Scientist: The target is a bacterial ArsR-type helix-turn-helix domain protein, and the binder is a nanobody directed at a site spanning helices, strands and loops.

The target sequence is: MELNEKLFKALANKTRLEILRWLKDPENEIHVPTCVPISEEIKDYGGVCVSDLVNQSGLAQSTVSSYLNLLVEADLLIAVRHGKWTFYRRNEVAIQKLGALIKEEL

The starting nanobody is: QVQLVESGGGLVQPRGSLRLSCAASGFLSDILFVSWYRQAPGKEREMVSTIRIEDGKTNYSDSVKGRFTISRDNAKNTVYLHMNSLKPEDTAVYYCNAKLQYSNPWGQGTQVTVSS

Predicted structure:
Amino acid sequence: MELNEKLFKALANKTRLEILRWLKDPENEIHVPTCVPISEEIKDYGGVCVSDLVNQSGLAQSTVSSYLNLLVEADLLIAVRHGKWTFYRRNEVAIQKLGALIKEEL
Amino acid sequence: QVQLVESGGGLVQPRGSLRLSCAASGFLSDILFVSWYRQAPGKEREMVSTIRIEDGKTNYSDSVKGRFTISRDNAKNTVYLHMNSLKPEDTAVYYCNAKLQYSNPWGQGTQVTVSS
Repeated sequence: MELNEKLFKALANKTRLEILRWLKDPENEIHVPTCVPISEEIKDYGGVCVSDLVNQSGLAQSTVSSYLNLLVEADLLIAVRHGKWTFYRRNEVAIQKLGALIKEEL
Repeated sequence: QVQLVESGGGLVQPRGSLRLSCAASGFLSDILFVSWYRQAPGKEREMVSTIRIEDGKTNYSDSVKGRFTISRDNAKNTVYLHMNSLKPEDTAVYYCNAKLQYSNPWGQGTQVTVSS
């Protein structure tokens, strides 16, 4: 994790910040009518499915997928593959390091 | 995209039984979960039952446990809701929902009416 333009560009979007917030407590933050237990997805697959984030945000699927890729490339999210499905969670270790880097270097 | 078509709704007497069907236009193996929801007039849509396609694990709301059973037939790309011991409180439009990687399609709904 480095403080660089790529990282700050990834954070510089309202919805990408909201995705990070929702994934901090997804069982309480994600309220979609198709919520088969979010707790079950997290327990069994290690993350939240893209379709839940599409429904929660109300954005196009391609937009949400692009945002998730930017956050993964910035080391802020972890993509977990299970067969043909991909699940997303926060990279808590990296996010804690980001906080420390901001404090020390800025 | 996957389309879902519900069938099997109708009028039934209390303590009666019905079987709802949710037929998928694609393979069930492309679906992570199939769920049944219901919506009574003036109420919010609520989860009834769900099945995880990969291993058949099921969940039920407290209001239907012991009375309803969700099952699947992979060969027919169909999920069923077997409803027994029906009560007037079960009267609603029943909807099928699928969770795929990028989408959560809904069926059109099928009316279930339980009246004496």

What does the site offer?

Colleague: The target presents acidic E40, E41, D44 and D52, aromatic Y45, W85 and F87, and a loop from P33 to P37. Numbering is sequential along each chain, with no antibody scheme. All structures and outcomes here are a model's predictions, plausible but unconfirmed by measurement.

Scientist: Binder L32 in CDR1 rests against target Y45, W85 and F87, while S35 grazes target V36. What does L32G+S35L do?

Colleague: It is predicted to be tolerated, with no gain, so the starting design remains the running best. G32 only brushes target W85. Binder L35 and F33 meet target P37, while packing against V36 is lost. The gains and losses may cancel.

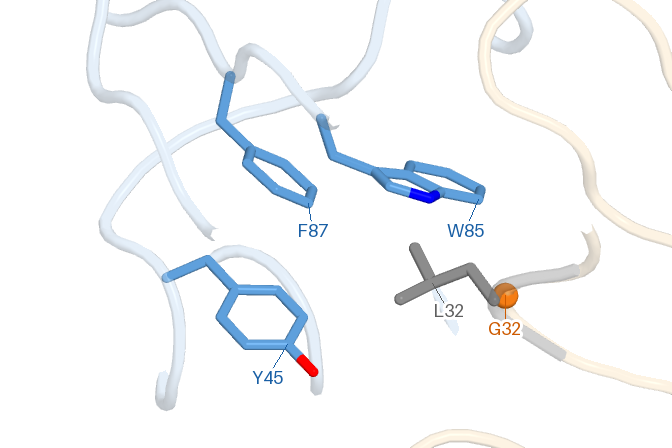
L32G is shown beside target Y45, W85 and F87, with the old side chain gray, the new residue orange and target residues blue. Throughout, dashed lines are the polar contacts of just the one model drawn; the text counts only contacts that most of the models share.

Scientist: In CDR3, N104 hydrogen-bonds to target S51 and N55. How does N104T fare?

Colleague: It is predicted to boost binding and becomes the running best. Threonine keeps the bond to N55 but drops the one to S51, so the contacts don't explain the gain. Its branched side chain might steady the loop.

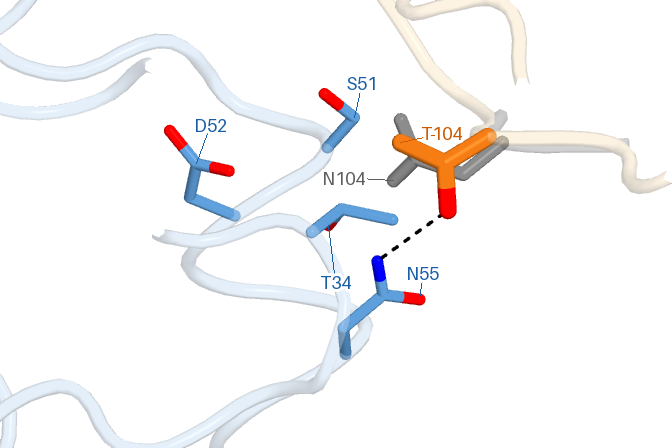
N104T is shown with target T34, S51, D52 and N55.

Scientist: E54 in CDR2 hydrogen-bonds to target Y45 and H82. What about E54Y?

Colleague: Predicted affinity decreases sharply. Tyrosine makes no lasting contact with the target, probably because its bulky ring cannot put a hydrogen-bond acceptor where the carboxylate sits.

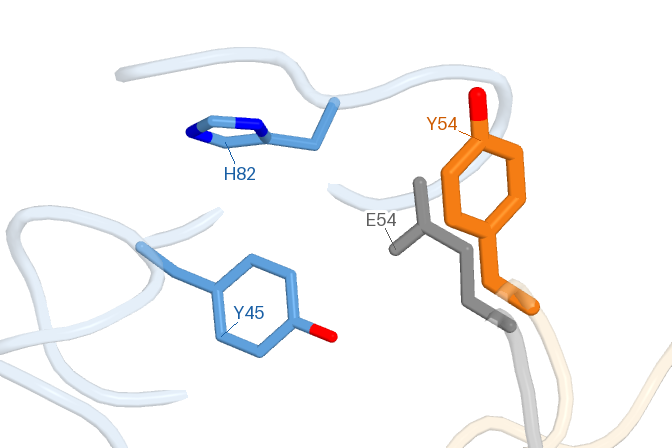
E54Y is shown with target Y45 and H82.

Scientist: And E54D, at that same contact with target Y45 and H82?

Colleague: It is predicted to diminish binding, though less severely, and E54 stays. Aspartate holds Y45 but loses H82. It has the same charge and is one carbon shorter, which suggests that reach matters.

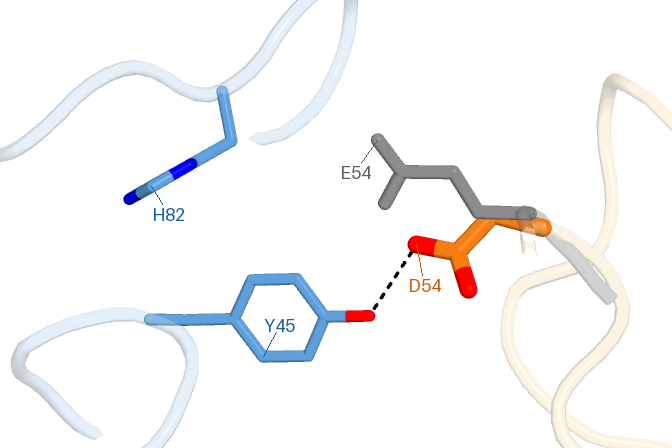
E54D is shown with target Y45 and H82.

Scientist: In the running best, binder F33 has no stable target contact, and Y102 lies against target V50 and Q61. What happens with F33M+Y102F?

Colleague: The pair is predicted to be advantageous, and both substitutions carry forward. M33 nestles against target P37, and F102 keeps tyrosine's partners. Binder R52 gains a hydrogen bond to target Y45, binder E54 packs against that ring, and binder K99 bonds to the backbone of target T34. Flexible methionine may help the interface settle, but neither substitution can take the credit alone.

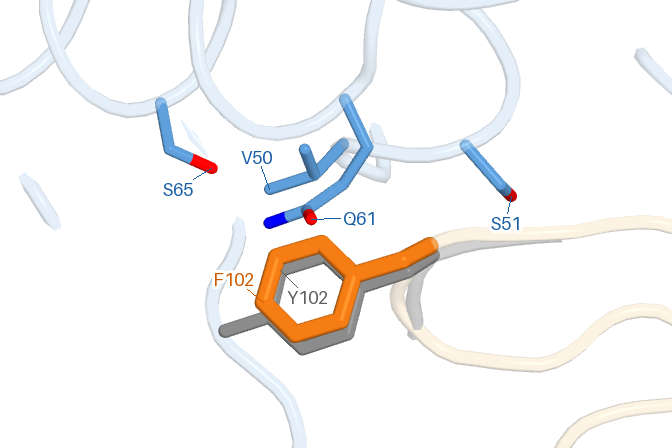
Y102F is shown with target V50, S51, Q61 and S65.

Scientist: Consider E54D+Q101G+F102H. E54 engages target Y45 and H82, and F102 covers target V50 and Q61. Q101 leans on target W85, bonds to the backbone of T86 and pairs backbone to backbone with S51.

Colleague: This candidate is predicted to be severely damaging. No reliable bound arrangement emerges, so its contacts are unknown. Shortening the acid, loosening CDR3 with glycine and making the ring more polar could weaken several anchors at once.

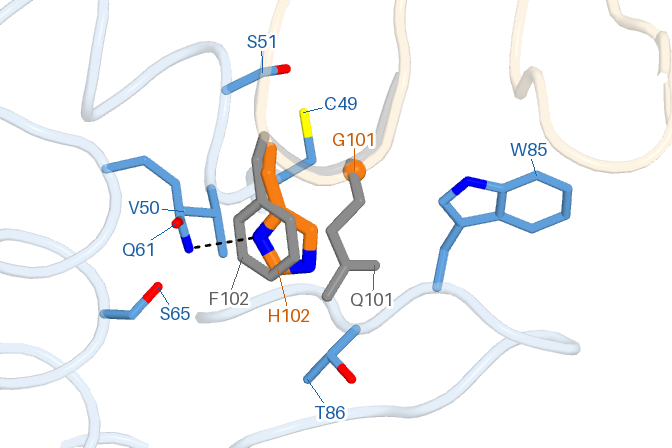
F102H and Q101G are shown with target V50, S51, Q61, W85 and T86.

Scientist: What if F102T alone replaces the ring lying on target V50 and Q61?

Colleague: Predicted affinity decreases greatly. Threonine still touches both, but binder E54 loses its packing with target H82, and binder K99 its bond to target T34. A small side chain probably covers this patch less fully than a ring does.

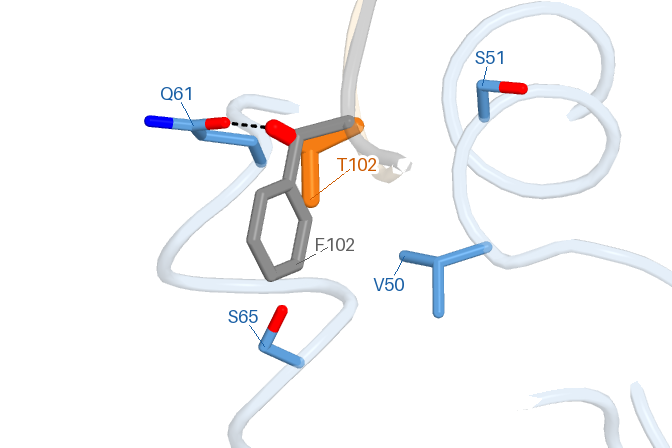
F102T is shown with target V50, S51, Q61 and S65.

Scientist: Binder L100 hydrogen-bonds to target S51 through its backbone. What does L100H do?

Colleague: It is predicted to diminish binding strongly. That bond survives, and binder Q101 gains one to the backbone of target K84. However, binder Y37 and K99 lose their bonds to target P33 and T34, and E54 stops packing against target H82. Leucine may help shape CDR3, positioning contacts elsewhere.

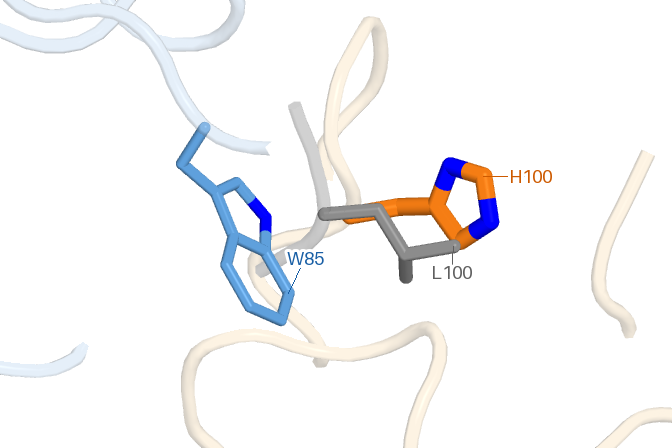
L100H is shown with target W85.

Scientist: How about K57G+F102V+S103N? K57 now forms salt bridges with target E40 and D44, F102 sits on target V50 and Q61, and S103 skims target S51.

Colleague: The combination is predicted to be very damaging, and the nanobody cannot be placed with confidence. Removing both a positive charge and an aromatic ring is a plausible cause, though their shares are unclear.

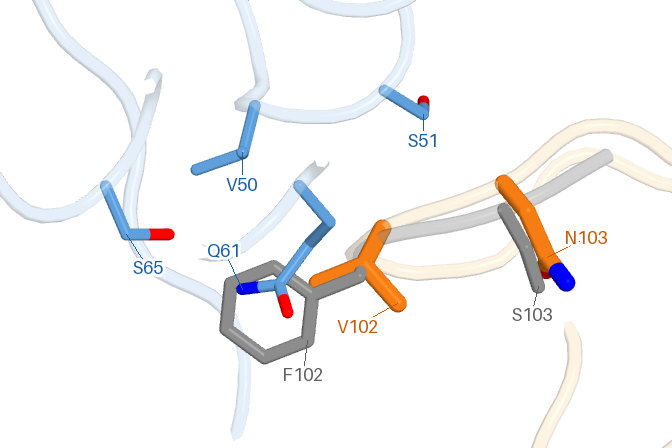
F102V and S103N are shown with target V50, S51, Q61 and S65.

Scientist: N59 in CDR2 makes only glancing contact with target P37 and E40. What comes of N59F?

Colleague: Predicted affinity decreases, so N59 stays. The ring meets target V36, and binder Y37 and M47 gain contacts along that loop. But binder M33 leaves target P37, while binder R52 loses its packing and K57 its salt bridge with target D44. Accommodating the ring may pull the nanobody away from more useful contacts.

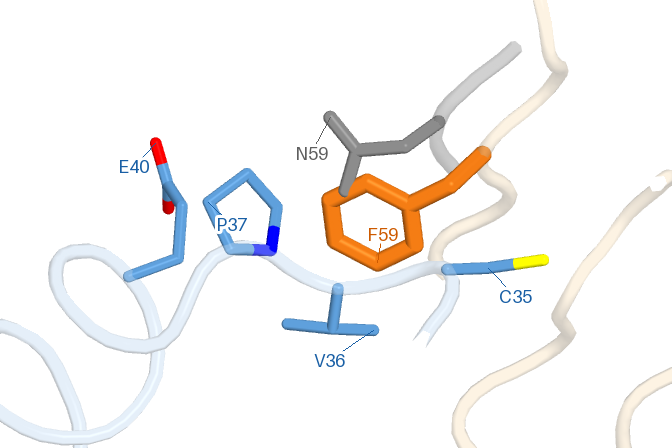
N59F is shown with target C35, V36, P37 and E40.

Scientist: Take N97S+Q101Y+F102W. N97 scarcely reaches target T34, Q101 contacts target S51, W85 and T86, and F102 rests on target V50 and Q61.

Colleague: Together they are predicted to diminish binding greatly, leaving no trustworthy model of the complex. Two enlarged neighbors might crowd CDR3 against the target, but no single substitution can be blamed.

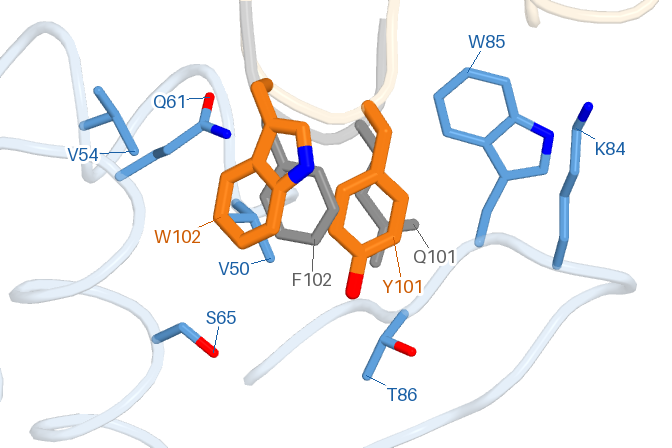
Q101Y and F102W are shown with target V50, Q61, W85 and T86.

Scientist: Binder R52 lies along target D44 and Y45, forming a salt bridge with the first and a hydrogen bond with the second. What about R52S?

Colleague: That substitution is predicted to be highly damaging, and the binding orientation becomes uncertain. Serine has neither arginine's charge nor its length, so it probably cannot replace those interactions.

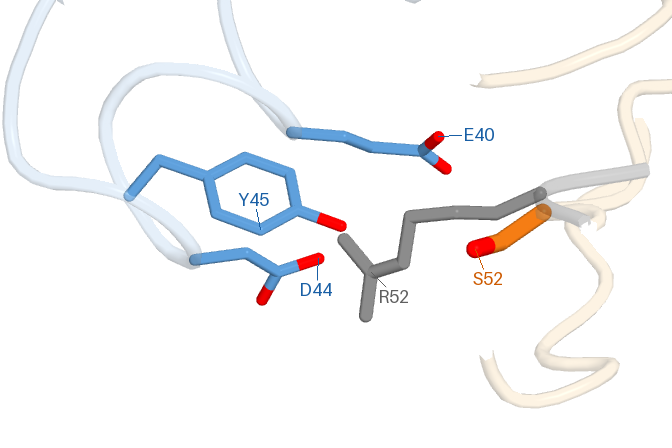
R52S is shown with target E40, D44 and Y45.

Scientist: What does I31T+L32F+E54D give? I31 brushes target W85, L32 sits among target Y45, W85 and F87, and E54 holds target Y45 and H82.

Colleague: It is predicted to diminish binding. T31 and F32 keep their predecessors' contacts, whereas D54 only grazes target Y45 and W85. The shorter acid is a likely contributor, given its effect alone.

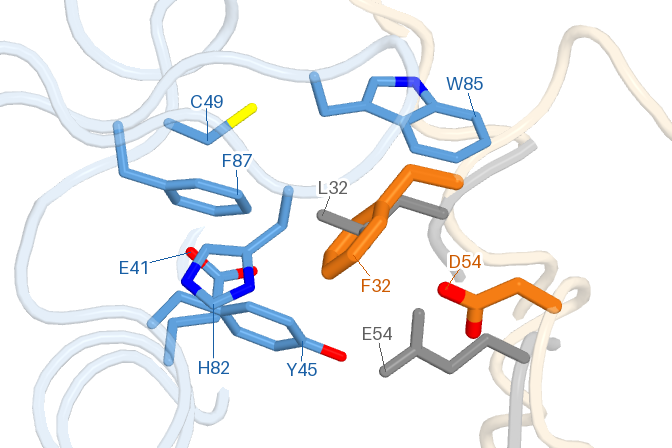
L32F and E54D are shown with target Y45, H82, W85 and F87.

Scientist: And L32I+M33V+R52T? L32 touches those same three aromatics, M33 meets target P37, and R52 engages target D44 and Y45.

Colleague: Predicted affinity decreases steeply. I32 retains the aromatic contacts, but V33 has no steady partner, and T52 loses the salt bridge and hardly reaches Y45. Binder Y37, E54 and K99 also lose contacts. Removing arginine probably matters, as with R52S, though valine may contribute.

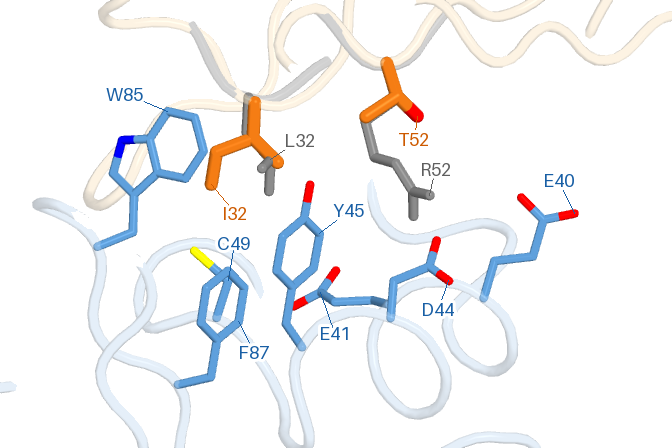
L32I and R52T are shown with target D44, Y45, W85 and F87.

Scientist: Binder S103 just skims target S51. How does S103N do by itself?

Colleague: It is predicted to be tolerated, leaving the running best unchanged. Asparagine makes the same faint contact. This suggests that the trouble with K57G+F102V+S103N comes mainly from the other two substitutions.

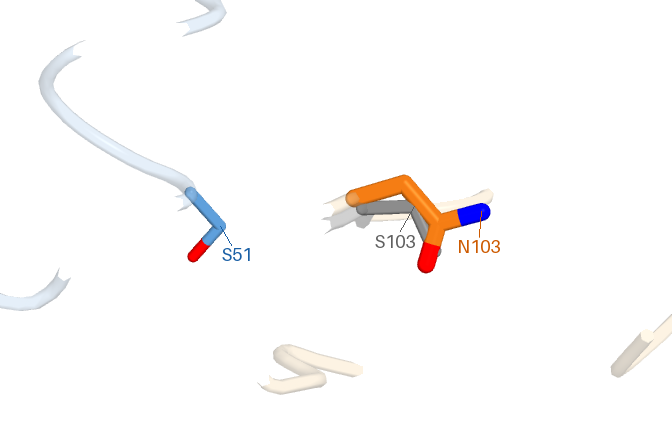
S103N is shown with target S51.

Scientist: E54 bonds to target Y45 and H82, while Q101 bonds to target S51 and T86 and leans on W85. What follows from E54V+Q101L?

Colleague: The pair is predicted to be severely damaging, with no dependable placement on the target. Neither new side chain can form hydrogen bonds, and hydrophobic contact presumably fails to compensate.

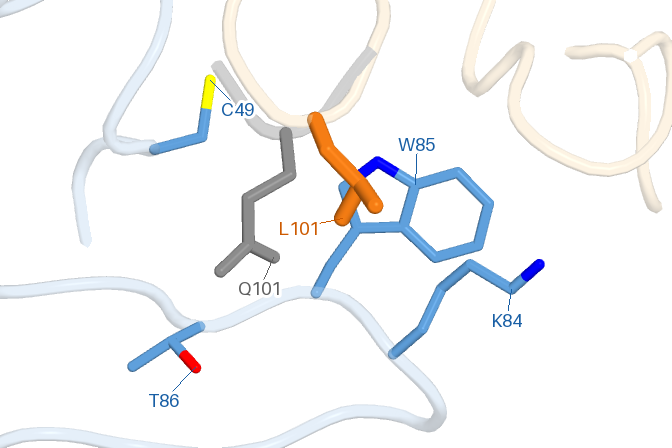
Q101L is shown with target C49, K84, W85 and T86.

Scientist: What about L32I+F102Y+S103Y? L32 contacts target Y45, W85 and F87, F102 covers target V50 and Q61, and S103 grazes target S51.

Colleague: Predicted affinity increases, making this candidate the running best. I32 keeps W85 and F87 but leaves Y45, Y102 covers the same patch, and Y103 still only grazes S51. Binder R52 loses its hydrogen bond to target Y45, and K57 its salt bridge to target D44. These contacts don't explain the improvement, and no substitution is isolated.

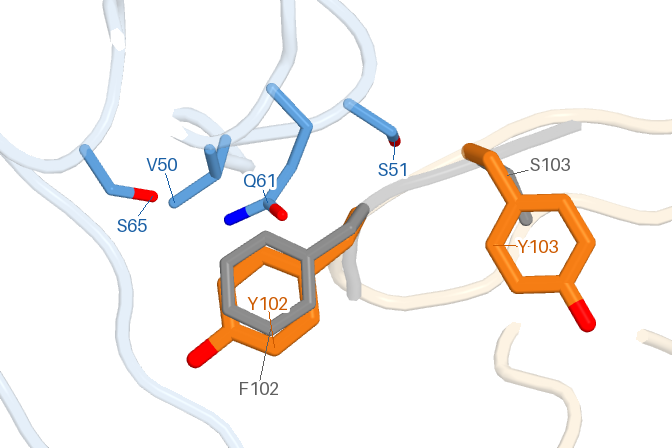
F102Y and S103Y are shown with target V50, S51, Q61 and S65.

Scientist: The backbone of binder L100 bonds to target S51, and Y102 lies over target V50 and Q61. How does L100N+Y102D fare?

Colleague: It is predicted to diminish binding sharply and is not carried forward. N100 keeps the backbone bond, while D102 touches and hydrogen-bonds to Q61 but loses V50. A carboxylate probably suits that nonpolar neighbor poorly, and removing leucine may add to the cost.

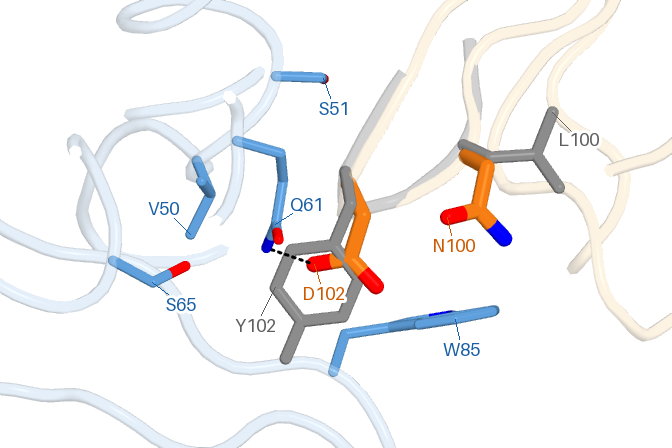
Y102D and L100N are shown with target V50, S51, Q61, S65 and W85.

Scientist: Which design is best overall?

Colleague: The one carrying L32I+F33M+S103Y+N104T, with position 102 back at its original tyrosine. Its predicted binding is far better than the starting design's, and its interface is modelled with confidence.

Its sequence is: QVQLVESGGGLVQPRGSLRLSCAASGFLSDIIMVSWYRQAPGKEREMVSTIRIEDGKTNYSDSVKGRFTISRDNAKNTVYLHMNSLKPEDTAVYYCNAKLQYYTPWGQGTQVTVSS

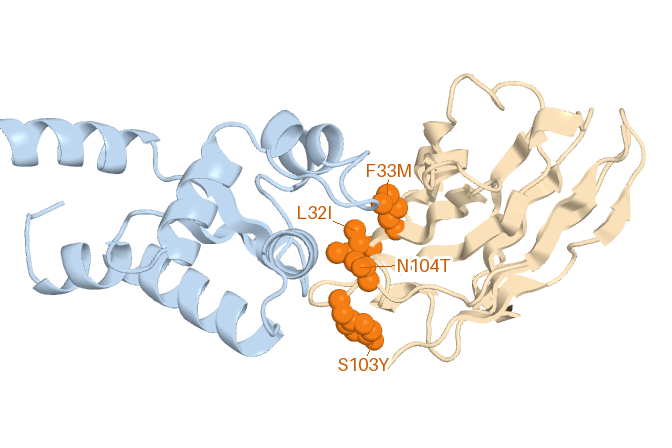
The whole final complex is shown with the target pale blue, the binder pale orange and side chains that differ from the start as orange spheres.

Scientist: So what does this target want from a binder?

Colleague: The predictions favor long, positive side chains facing its acids, most clearly binder R52 at target D44. Binder K57 also pairs with target E40, and binder K99 with target E41 and D52, though neither is tested alone. At binder position 54 they favor glutamate, which reaches both target Y45 and H82.

In CDR3 they favor leucine at 100, phenylalanine or tyrosine at 102 over target V50 and Q61, and threonine at 104 beside target N55. Binder Q101 looks worth keeping for its contacts with target S51, W85 and T86, although it changes only in combinations. In CDR1, the favored design has hydrophobic I32 on target W85 and F87, and M33 on target P37. Binder positions 32 and 103 appear to allow variety.

The predictions argue against shortening binder R52 or E54, putting rings at 54 or 59, making 100 polar, or trading the ring at 102 for a small or acidic side chain.